Biochemist: The target is a cupin domain-containing protein, and the binder is an 84-residue minibinder.
Target sequence: MSEQALTHTFARDRQRGIPNSDLPFLLWKNRLPEDARAGEAACRLFERNGWTGTWVYTVFPFWHFHTKGHEVLACVSGHAVIGFGGDSGITAKIEVGDVCIVPAGVGHKRISASTDFRMAGGYPPGQDGDINHPGDLADHVIEDALAQVALPTTDPVTGEAWTAWLR
Starting binder sequence: QEELTDESLEEALKEFSPNRLKIMKYVAMVDYPEVFEGVKESDFESAEDYARTMIKRAFELAREKGEAGLFQEFVRHMQKVGNQ

Modelled complex:
Amino acid sequence: MSEQALTHTFARDRQRGIPNSDLPFLLWKNRLPEDARAGEAACRLFERNGWTGTWVYTVFPFWHFHTKGHEVLACVSGHAVIGFGGDSGITAKIEVGDVCIVPAGVGHKRISASTDFRMAGGYPPGQDGDINHPGDLADHVIEDALAQVALPTTDPVTGEAWTAWLR
Amino acid sequence: QEELTDESLEEALKEFSPNRLKIMKYVAMVDYPEVFEGVKESDFESAEDYARTMIKRAFELAREKGEAGLFQEFVRHMQKVGNQ
Repeated sequence: MSEQALTHTFARDRQRGIPNSDLPFLLWKNRLPEDARAGEAACRLFERNGWTGTWVYTVFPFWHFHTKGHEVLACVSGHAVIGFGGDSGITAKIEVGDVCIVPAGVGHKRISASTDFRMAGGYPPGQDGDINHPGDLADHVIEDALAQVALPTTDPVTGEAWTAWLR
Repeated sequence: QEELTDESLEEALKEFSPNRLKIMKYVAMVDYPEVFEGVKESDFESAEDYARTMIKRAFELAREKGEAGLFQEFVRHMQKVGNQ
């Protein structure tokens, strides 16, 4: 099936101070419906499918991670190279239509981007994209916060029941 | 959407936590490094005052470059994230 996500699980990056996650990062190339390839349209799609706190912006050019939410990111303009999982993680070329699911804890940063690069983002209900740099929080605070983050219940693009992170 | 002016930026920055100011300053430093040249943090009464000043200078430069809209989006995004 062409809907298979590229997946990658990132072990904790102790050197960089990025917790990462046992849940896999997911990347689908060219997954947004054509009518959702604009910032507001992508945000409306996520909201119809139960994801909240949506925004349109770039990705920050420094390592950061979220402890209070899982995140959908979808490219709606331009292109970028984004790092995931810290220095030992991967880099991915992100183009319009691509969709990522970034588990809480997984580090990410913009390495390079076109000037018109934009992503639409969002979170499952009750979750958010708190911004943390490596080293900002003690390890036990991070671990406790990550343990509280519930799995998504729906796919942000299709609206179907979330099955990607079966445990 | 409320328009971001010099006055509204000043008021918004007063409401941001030190951690949020650090993140905003870092983005400004990466995207507008020239406003940081020759400016020492030690010349300010606090790290927060330094951050607020440098973010404001980055906003002014963004406006001069015709990039005010992107900087406004950044500020609004920071207002939405976390405990907005």
Every structure and every verdict here is computed: a structure prediction model's interface score, not a laboratory assay, decides how each variant fares. The first swap is p.Val81His. Val81 sits in the loop after the binder's helix 4 and packs against Gly129 and Ile131 of the target. What does histidine do there?

Structural biologist: It is predicted to be strongly deleterious, so the parent sequence stays as it is. The model no longer places the binder with confidence, so no new contacts can be read. A likely reason is that a bulkier, more polar ring replaces a small greasy side chain beside Ile131.

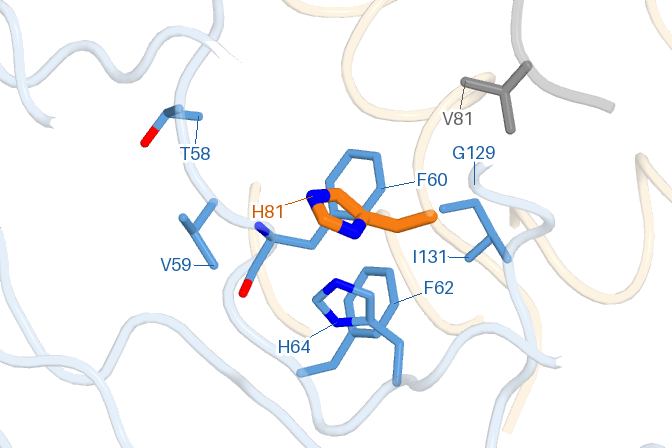
Binder p.Val81His with target residues Phe60, Phe62, Gly129 and Ile131 among those drawn; the old side chain is gray, the new one orange and the target blue. Throughout, dashed lines are the polar contacts of just the one model drawn; only those that persist from model to model count as bonds in the text.

Biochemist: Next is p.Lys80Arg, near the end of helix 4. The lysine side chain hydrogen-bonds to the backbone of the target's Thr54. Arginine keeps the positive charge, so does it keep the role?

Structural biologist: The variant ranks lower than the parent sequence, which is retained. Arg80 makes no steady contact with the target, and the bond to Thr54 is gone. Charge alone apparently isn't enough; the larger arginine head group may not fit where lysine's does.

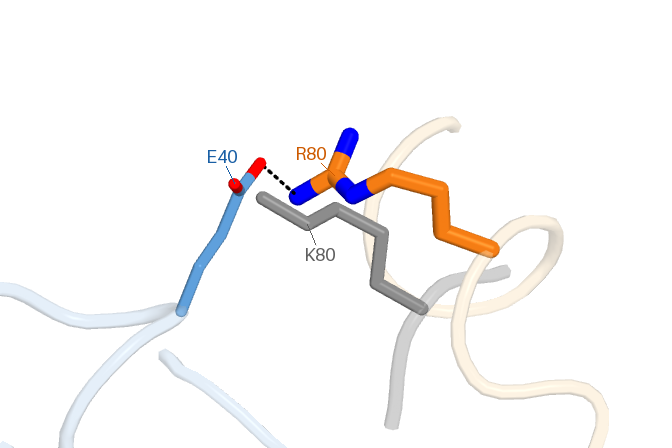
Binder p.Lys80Arg, with target residue Glu40 drawn.

Biochemist: Now p.Phe74His, also on helix 4. Phe74 lies against two aromatic residues of the target, Tyr57 and Phe60. Histidine is still a ring, but smaller and more polar.

Structural biologist: The calculation calls it neutral, and the parent sequence doesn't change. His74 keeps Tyr57 but gives up Phe60. The whole pose shifts, and other binder residues pick up contacts: Lys22 hydrogen-bonds to the backbone of Ile131, Tyr26 packs on Ile131, and Val81 meets Gly53. Those gains may offset the loss.

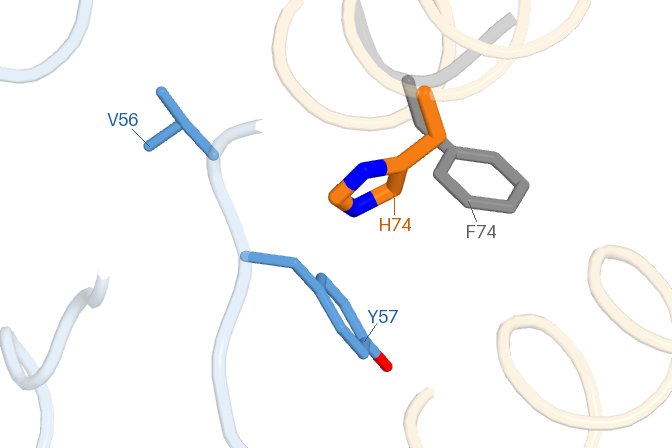
Binder p.Phe74His, with target residues Val56 and Tyr57 drawn.

Biochemist: Moving to helix 2, consider p.Asn19His. The asparagine side chain hydrogen-bonds to the backbone of the target's Ile131. Histidine can also form hydrogen bonds.

Structural biologist: Even so, predicted affinity decreases sharply, and Asn19 remains. There is again no trustworthy placement of the binder, so the fate of that hydrogen bond is unknown. The bulkier ring may simply be hard to accommodate where a small amide sat.

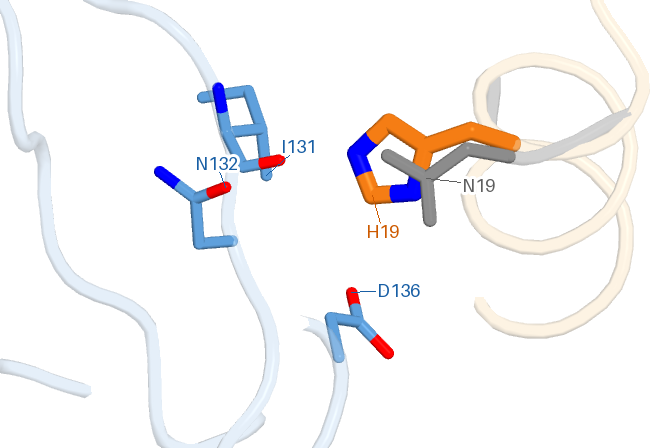
Binder p.Asn19His, with target residues Ile131, Asn132 and Asp136 drawn.

Biochemist: Back to position 80, this time with p.Lys80Gly. Lysine's side chain holds the backbone of Thr54, and glycine has no side chain at all.

Structural biologist: This swap is heavily disfavored by the calculation, more so than arginine was, and the parent sequence keeps Lys80. The model gives no reliable pose to inspect. Glycine can't supply the side-chain hydrogen bond, and it also tends to loosen a helix; either could contribute.

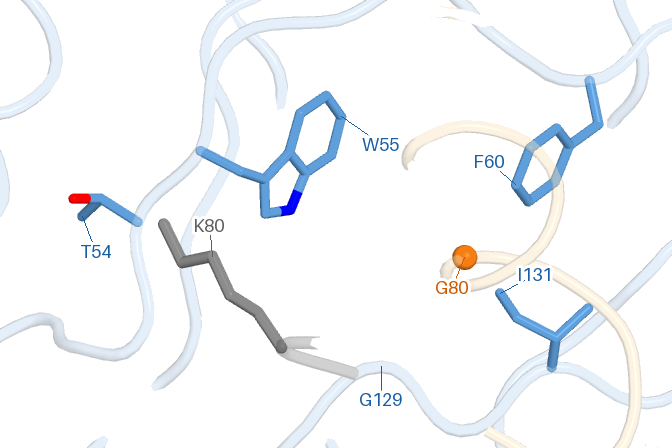
Binder p.Lys80Gly, with target residues Thr54, Trp55, Phe60, Gly129 and Ile131 drawn.

Biochemist: What about p.Gly82Tyr, in the loop near the binder's end? Gly82 only grazes the target's Asp128, so tyrosine would add a large side chain at the edge.

Structural biologist: It is predicted to be neutral, leaving the parent sequence in place. Tyr82 does rest against Asp128, a fuller contact than glycine had. An extra contact with a charged loop residue at the margin seems to be worth little here.

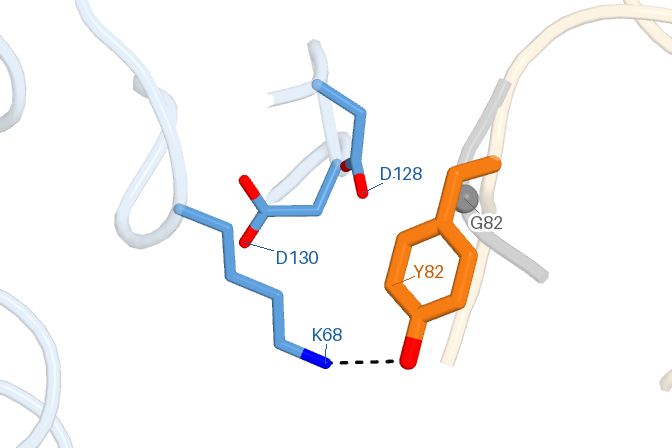
Binder p.Gly82Tyr, with target residues Lys68, Asp128 and Asp130 drawn.

Biochemist: Then p.Ala28Val, on helix 2. Ala28 has no steady contact with the target, so this swap enlarges a side chain away from the direct interface.

Structural biologist: It is predicted to stabilize the complex, so Val28 joins the parent sequence. Val28 doesn't touch the target either, but the pose shifts. The benefit must be indirect, and the contacts don't show how it arises.

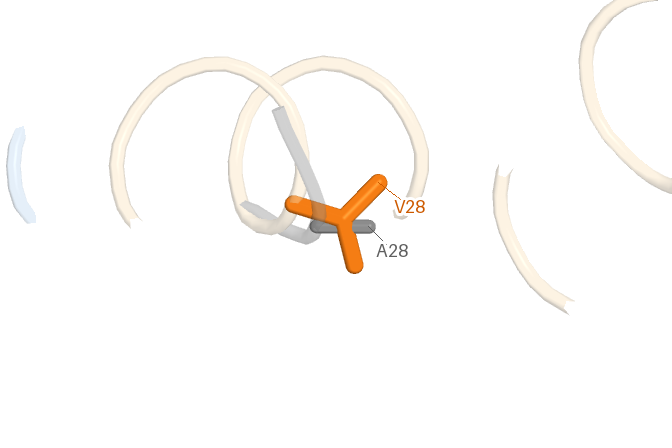
Binder p.Ala28Val, with no target residue close enough to be drawn.

Biochemist: With Val28 in the parent sequence, Phe74 now packs on Tyr57 alone. The next swap there is p.Phe74Pro.

Structural biologist: The proline variant is predicted to be deleterious and isn't carried forward. Pro74 still meets Tyr57. Elsewhere, Asn19 regains its hydrogen bond to the backbone of Ile131, Lys22 packs on Asp136 and Ile23 reaches Phe60, but Asp31 loses its salt bridge with Arg110. Proline fits poorly inside a helix, which probably outweighs the gains.

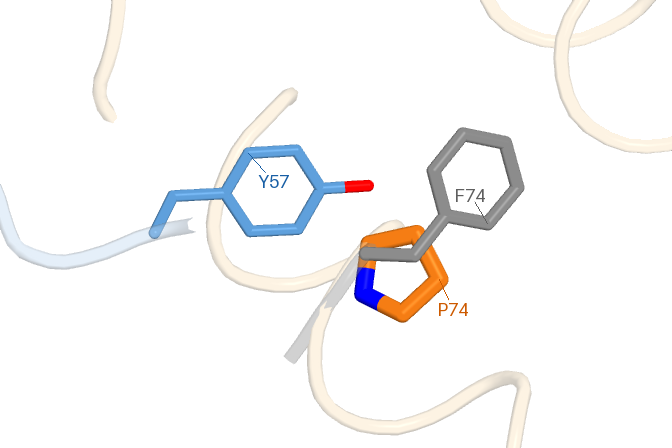
Binder p.Phe74Pro, with target residue Tyr57 drawn.

Biochemist: And p.Phe74Trp? That keeps an aromatic side chain facing Tyr57 and makes it larger.

Structural biologist: Predicted affinity is essentially unchanged, so Phe74 stays. Trp74 packs on Tyr57 just as phenylalanine does, and Ile23 gains a contact with His133. One aromatic ring seems able to stand in for another here, with no reward for the extra size.

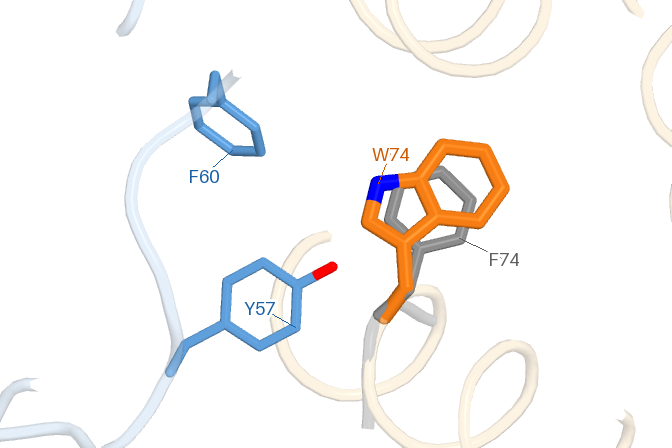
Binder p.Phe74Trp, with target residues Tyr57 and Phe60 drawn.

Biochemist: Consider p.Val27Ser on helix 2. Val27 packs against two target phenylalanines, Phe60 and Phe62, and serine is smaller and polar.

Structural biologist: The swap is favored by the calculation, and Ser27 enters the parent sequence beside Val28. Ser27 still touches Phe62 but no longer Phe60. Losing a greasy contact would normally look like a cost, so the listed contacts don't explain this gain.

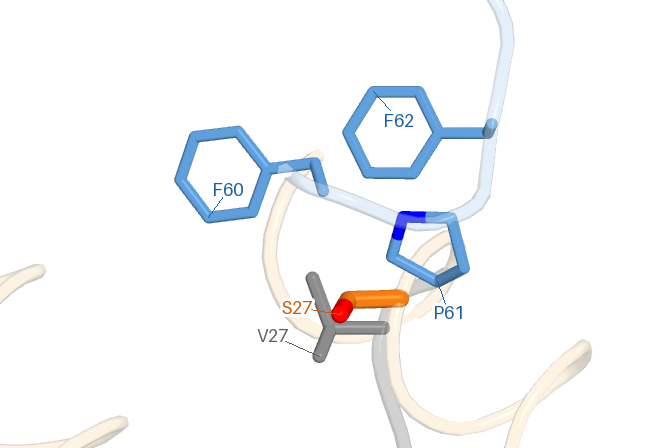
Binder p.Val27Ser, with target residues Phe60, Pro61 and Phe62 drawn.

Biochemist: On helix 4, His77 now sits among three aromatic residues of the target: Trp55, Tyr57 and Phe60. The swap is p.His77Tyr.

Structural biologist: Tyrosine ranks lower, and the parent sequence keeps His77. The surprise is that Tyr77 packs on the same three residues, so a contact list can't account for the drop. Tyrosine's greater size may strain the fit, but that is only a guess.

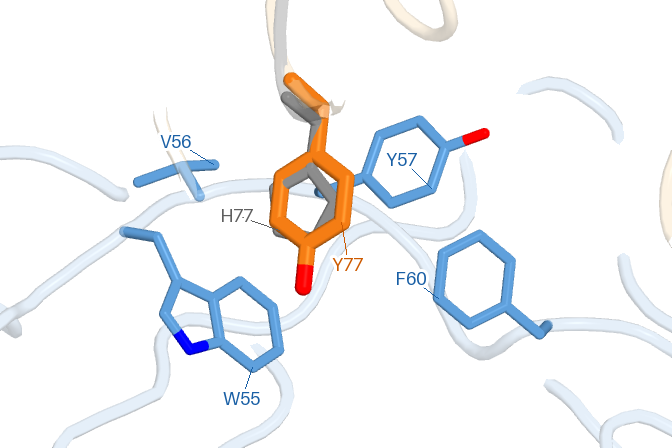
Binder p.His77Tyr, with target residues Trp55, Val56, Tyr57 and Phe60 drawn.

Biochemist: Position 19 again, with p.Asn19Lys. In the current parent sequence, Asn19 only brushes Ile131 and Asp136. Lysine brings length and a positive charge.

Structural biologist: It comes out level with the parent sequence, which isn't altered. Lys19 forms a hydrogen bond with the target's Asn132. Lysine is flexible, which may let it settle where histidine's ring did not, though histidine was tried in an earlier parent sequence.

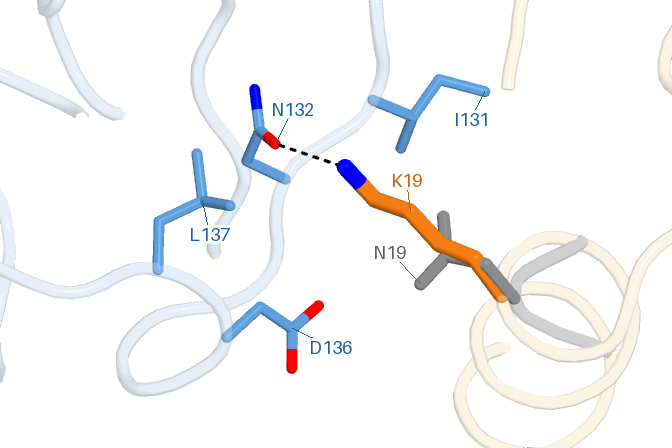
Binder p.Asn19Lys, with target residues Ile131, Asn132, Asp136 and Leu137 drawn.

Biochemist: Position 74 has now seen histidine, proline and tryptophan. Next is p.Phe74Lys, replacing the ring against Tyr57 with a charged chain.

Structural biologist: It is predicted to destabilize the complex severely, so phenylalanine remains. Lys74 still lies against Tyr57, and Ile23 gains Phe60, but Ser27 lets go of Phe62 and Met78 lets go of Ile131. A charged side chain is probably a poor replacement for an aromatic one among aromatic neighbors.

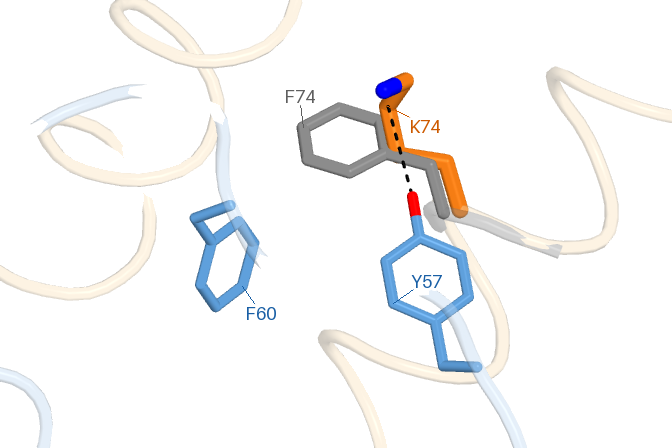
Binder p.Phe74Lys, with target residues Tyr57 and Phe60 drawn.

Biochemist: Now p.Leu70Pro, earlier along helix 4. Leu70 makes only marginal contact with the target's Thr115 and Arg118.

Structural biologist: The drop in predicted affinity is large, and the parent sequence retains Leu70. Pro70 has no steady target contact, and Met78, further along the helix, loses Ile131. Since Leu70 touched so little, the damage more likely comes from proline disrupting the helix that carries other contacts.

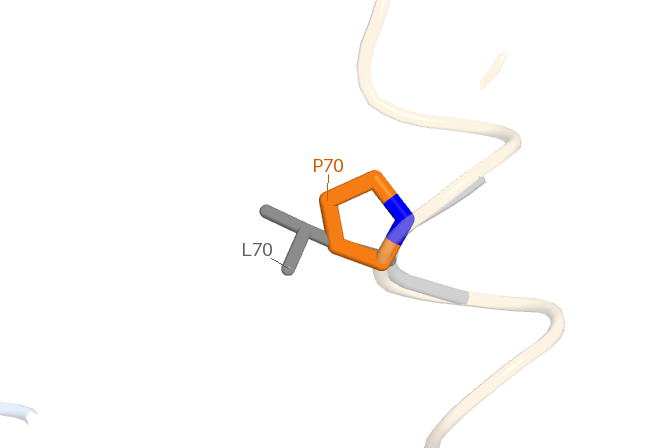
Binder p.Leu70Pro, with no target residue close enough to be drawn.

Biochemist: Helix 4 also carries Glu73, which packs on Tyr57 and forms a salt bridge with Arg118. What follows from p.Glu73Leu, which removes the charge?

Structural biologist: The prediction is neutral, and Glu73 stays in the parent sequence. Leu73 packs on Arg118 instead of pairing with it, and loses Tyr57, while neighboring Phe74 gains Phe60. Greasy packing may compensate for the lost salt bridge, which therefore looks useful but replaceable.

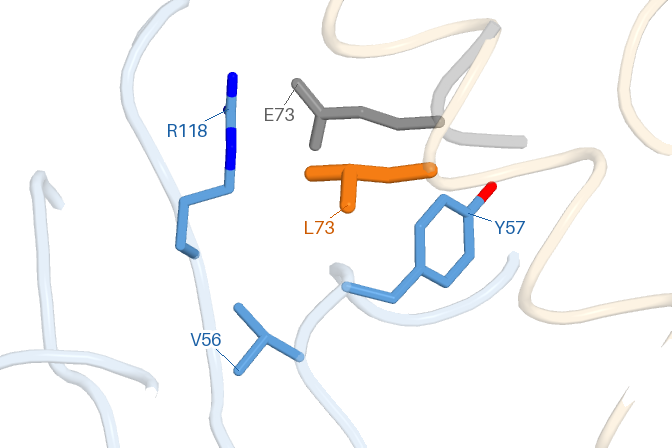
Binder p.Glu73Leu, with target residues Val56, Tyr57 and Arg118 drawn.

Biochemist: On helix 2, Val30 packs against the target's Pro61. The swap is p.Val30Gly, which strips away that side chain.

Structural biologist: It is predicted to be beneficial, so Gly30 is carried forward with Val28 and Ser27. Gly30 hardly meets Pro61, and Met78 loses Ile131. Glycine often weakens helices, so the improvement is unexpected, and the contacts offer no explanation. Relief of crowding near Pro61 is possible but unproven.

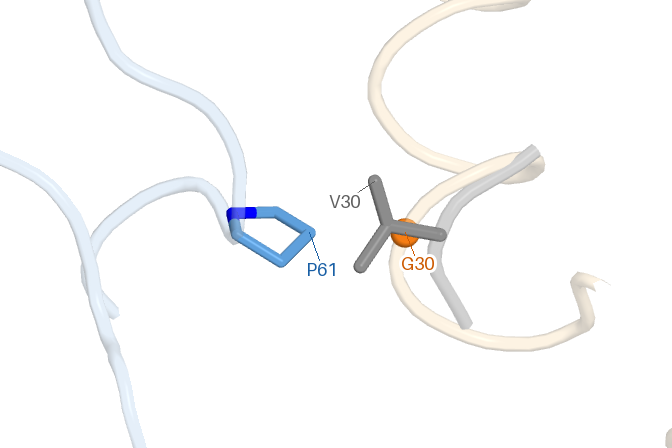
Binder p.Val30Gly, with target residue Pro61 drawn.

Biochemist: Last, position 81 returns with p.Val81Thr. In this parent sequence Val81 has no steady target contact. Threonine is close to valine in size but more polar.

Structural biologist: The calculation sees no real difference, so Val81 stays. Thr81 just reaches Trp55, while His77 loses Phe60. A side chain of similar size appears tolerable in this loop, unlike the larger histidine tried in the starting sequence.

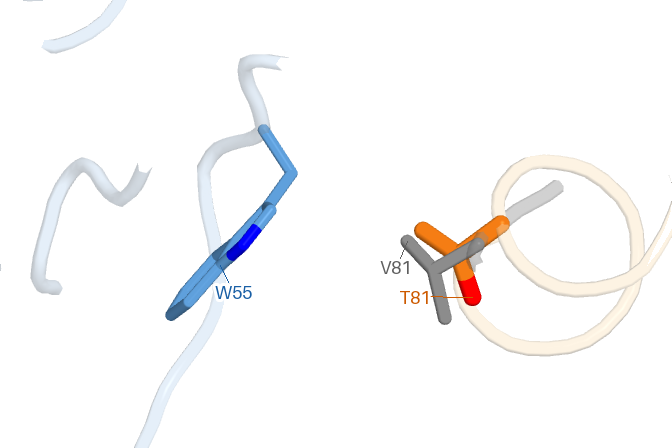
Binder p.Val81Thr, with target residue Trp55 drawn.

Biochemist: Which sequence is the overall best, then?

Structural biologist: It is the starting sequence with p.Val27Ser + p.Ala28Val + p.Val30Gly, and it ranks far higher than the start.
Final binder sequence: QEELTDESLEEALKEFSPNRLKIMKYSVMGDYPEVFEGVKESDFESAEDYARTMIKRAFELAREKGEAGLFQEFVRHMQKVGNQ

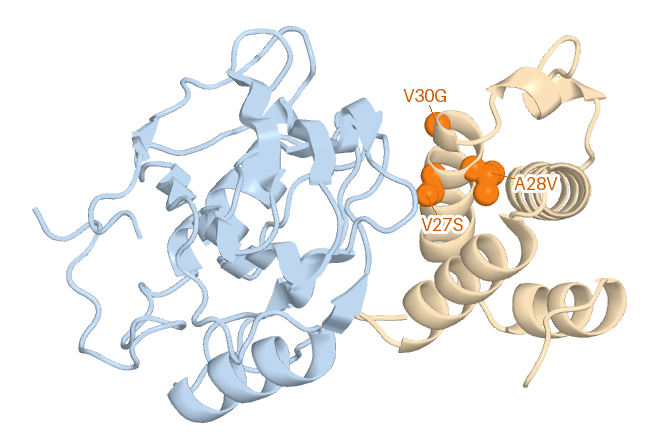
The whole final complex, with the target pale blue, the binder pale orange and the side chains that differ from the start shown as orange spheres.

Biochemist: So what does this target want from a binder?

Structural biologist: The predictions favor two helices sharing the work. On helix 4, position 74 faces Tyr57 and wants an aromatic ring: phenylalanine, tryptophan and histidine score alike, while proline is worse and lysine much worse. His77 covers Trp55, Tyr57 and Phe60, and tyrosine is no substitute. Lys80 is best left alone, since both arginine and glycine cost predicted affinity. Glu73 pairs with Arg118, though leucine does as well.

On helix 2, Lys22 pairs with Asp136 and Asp31 with Arg110, so opposite charges suit those spots. Ile23 and Tyr26 supply greasy and aromatic packing against Ile131, Phe62 and His133. None of these four was swapped, so their importance is inferred from the modelled contacts alone. Position 19 accepts asparagine or lysine but not histidine.

Biochemist: And what should a designer avoid?

Structural biologist: Avoid proline within helix 4, a charge in place of the ring at position 74, and histidine in the loop at position 81, where valine and threonine score alike. Don't assume that more contact is better, either. The three favored swaps, each beneficial when added, all lie on helix 2: two trim side chains facing Phe60, Phe62 and Pro61, and one enlarges a side chain that never touches the target. Why they help remains open, and whether the final design truly binds is unknown.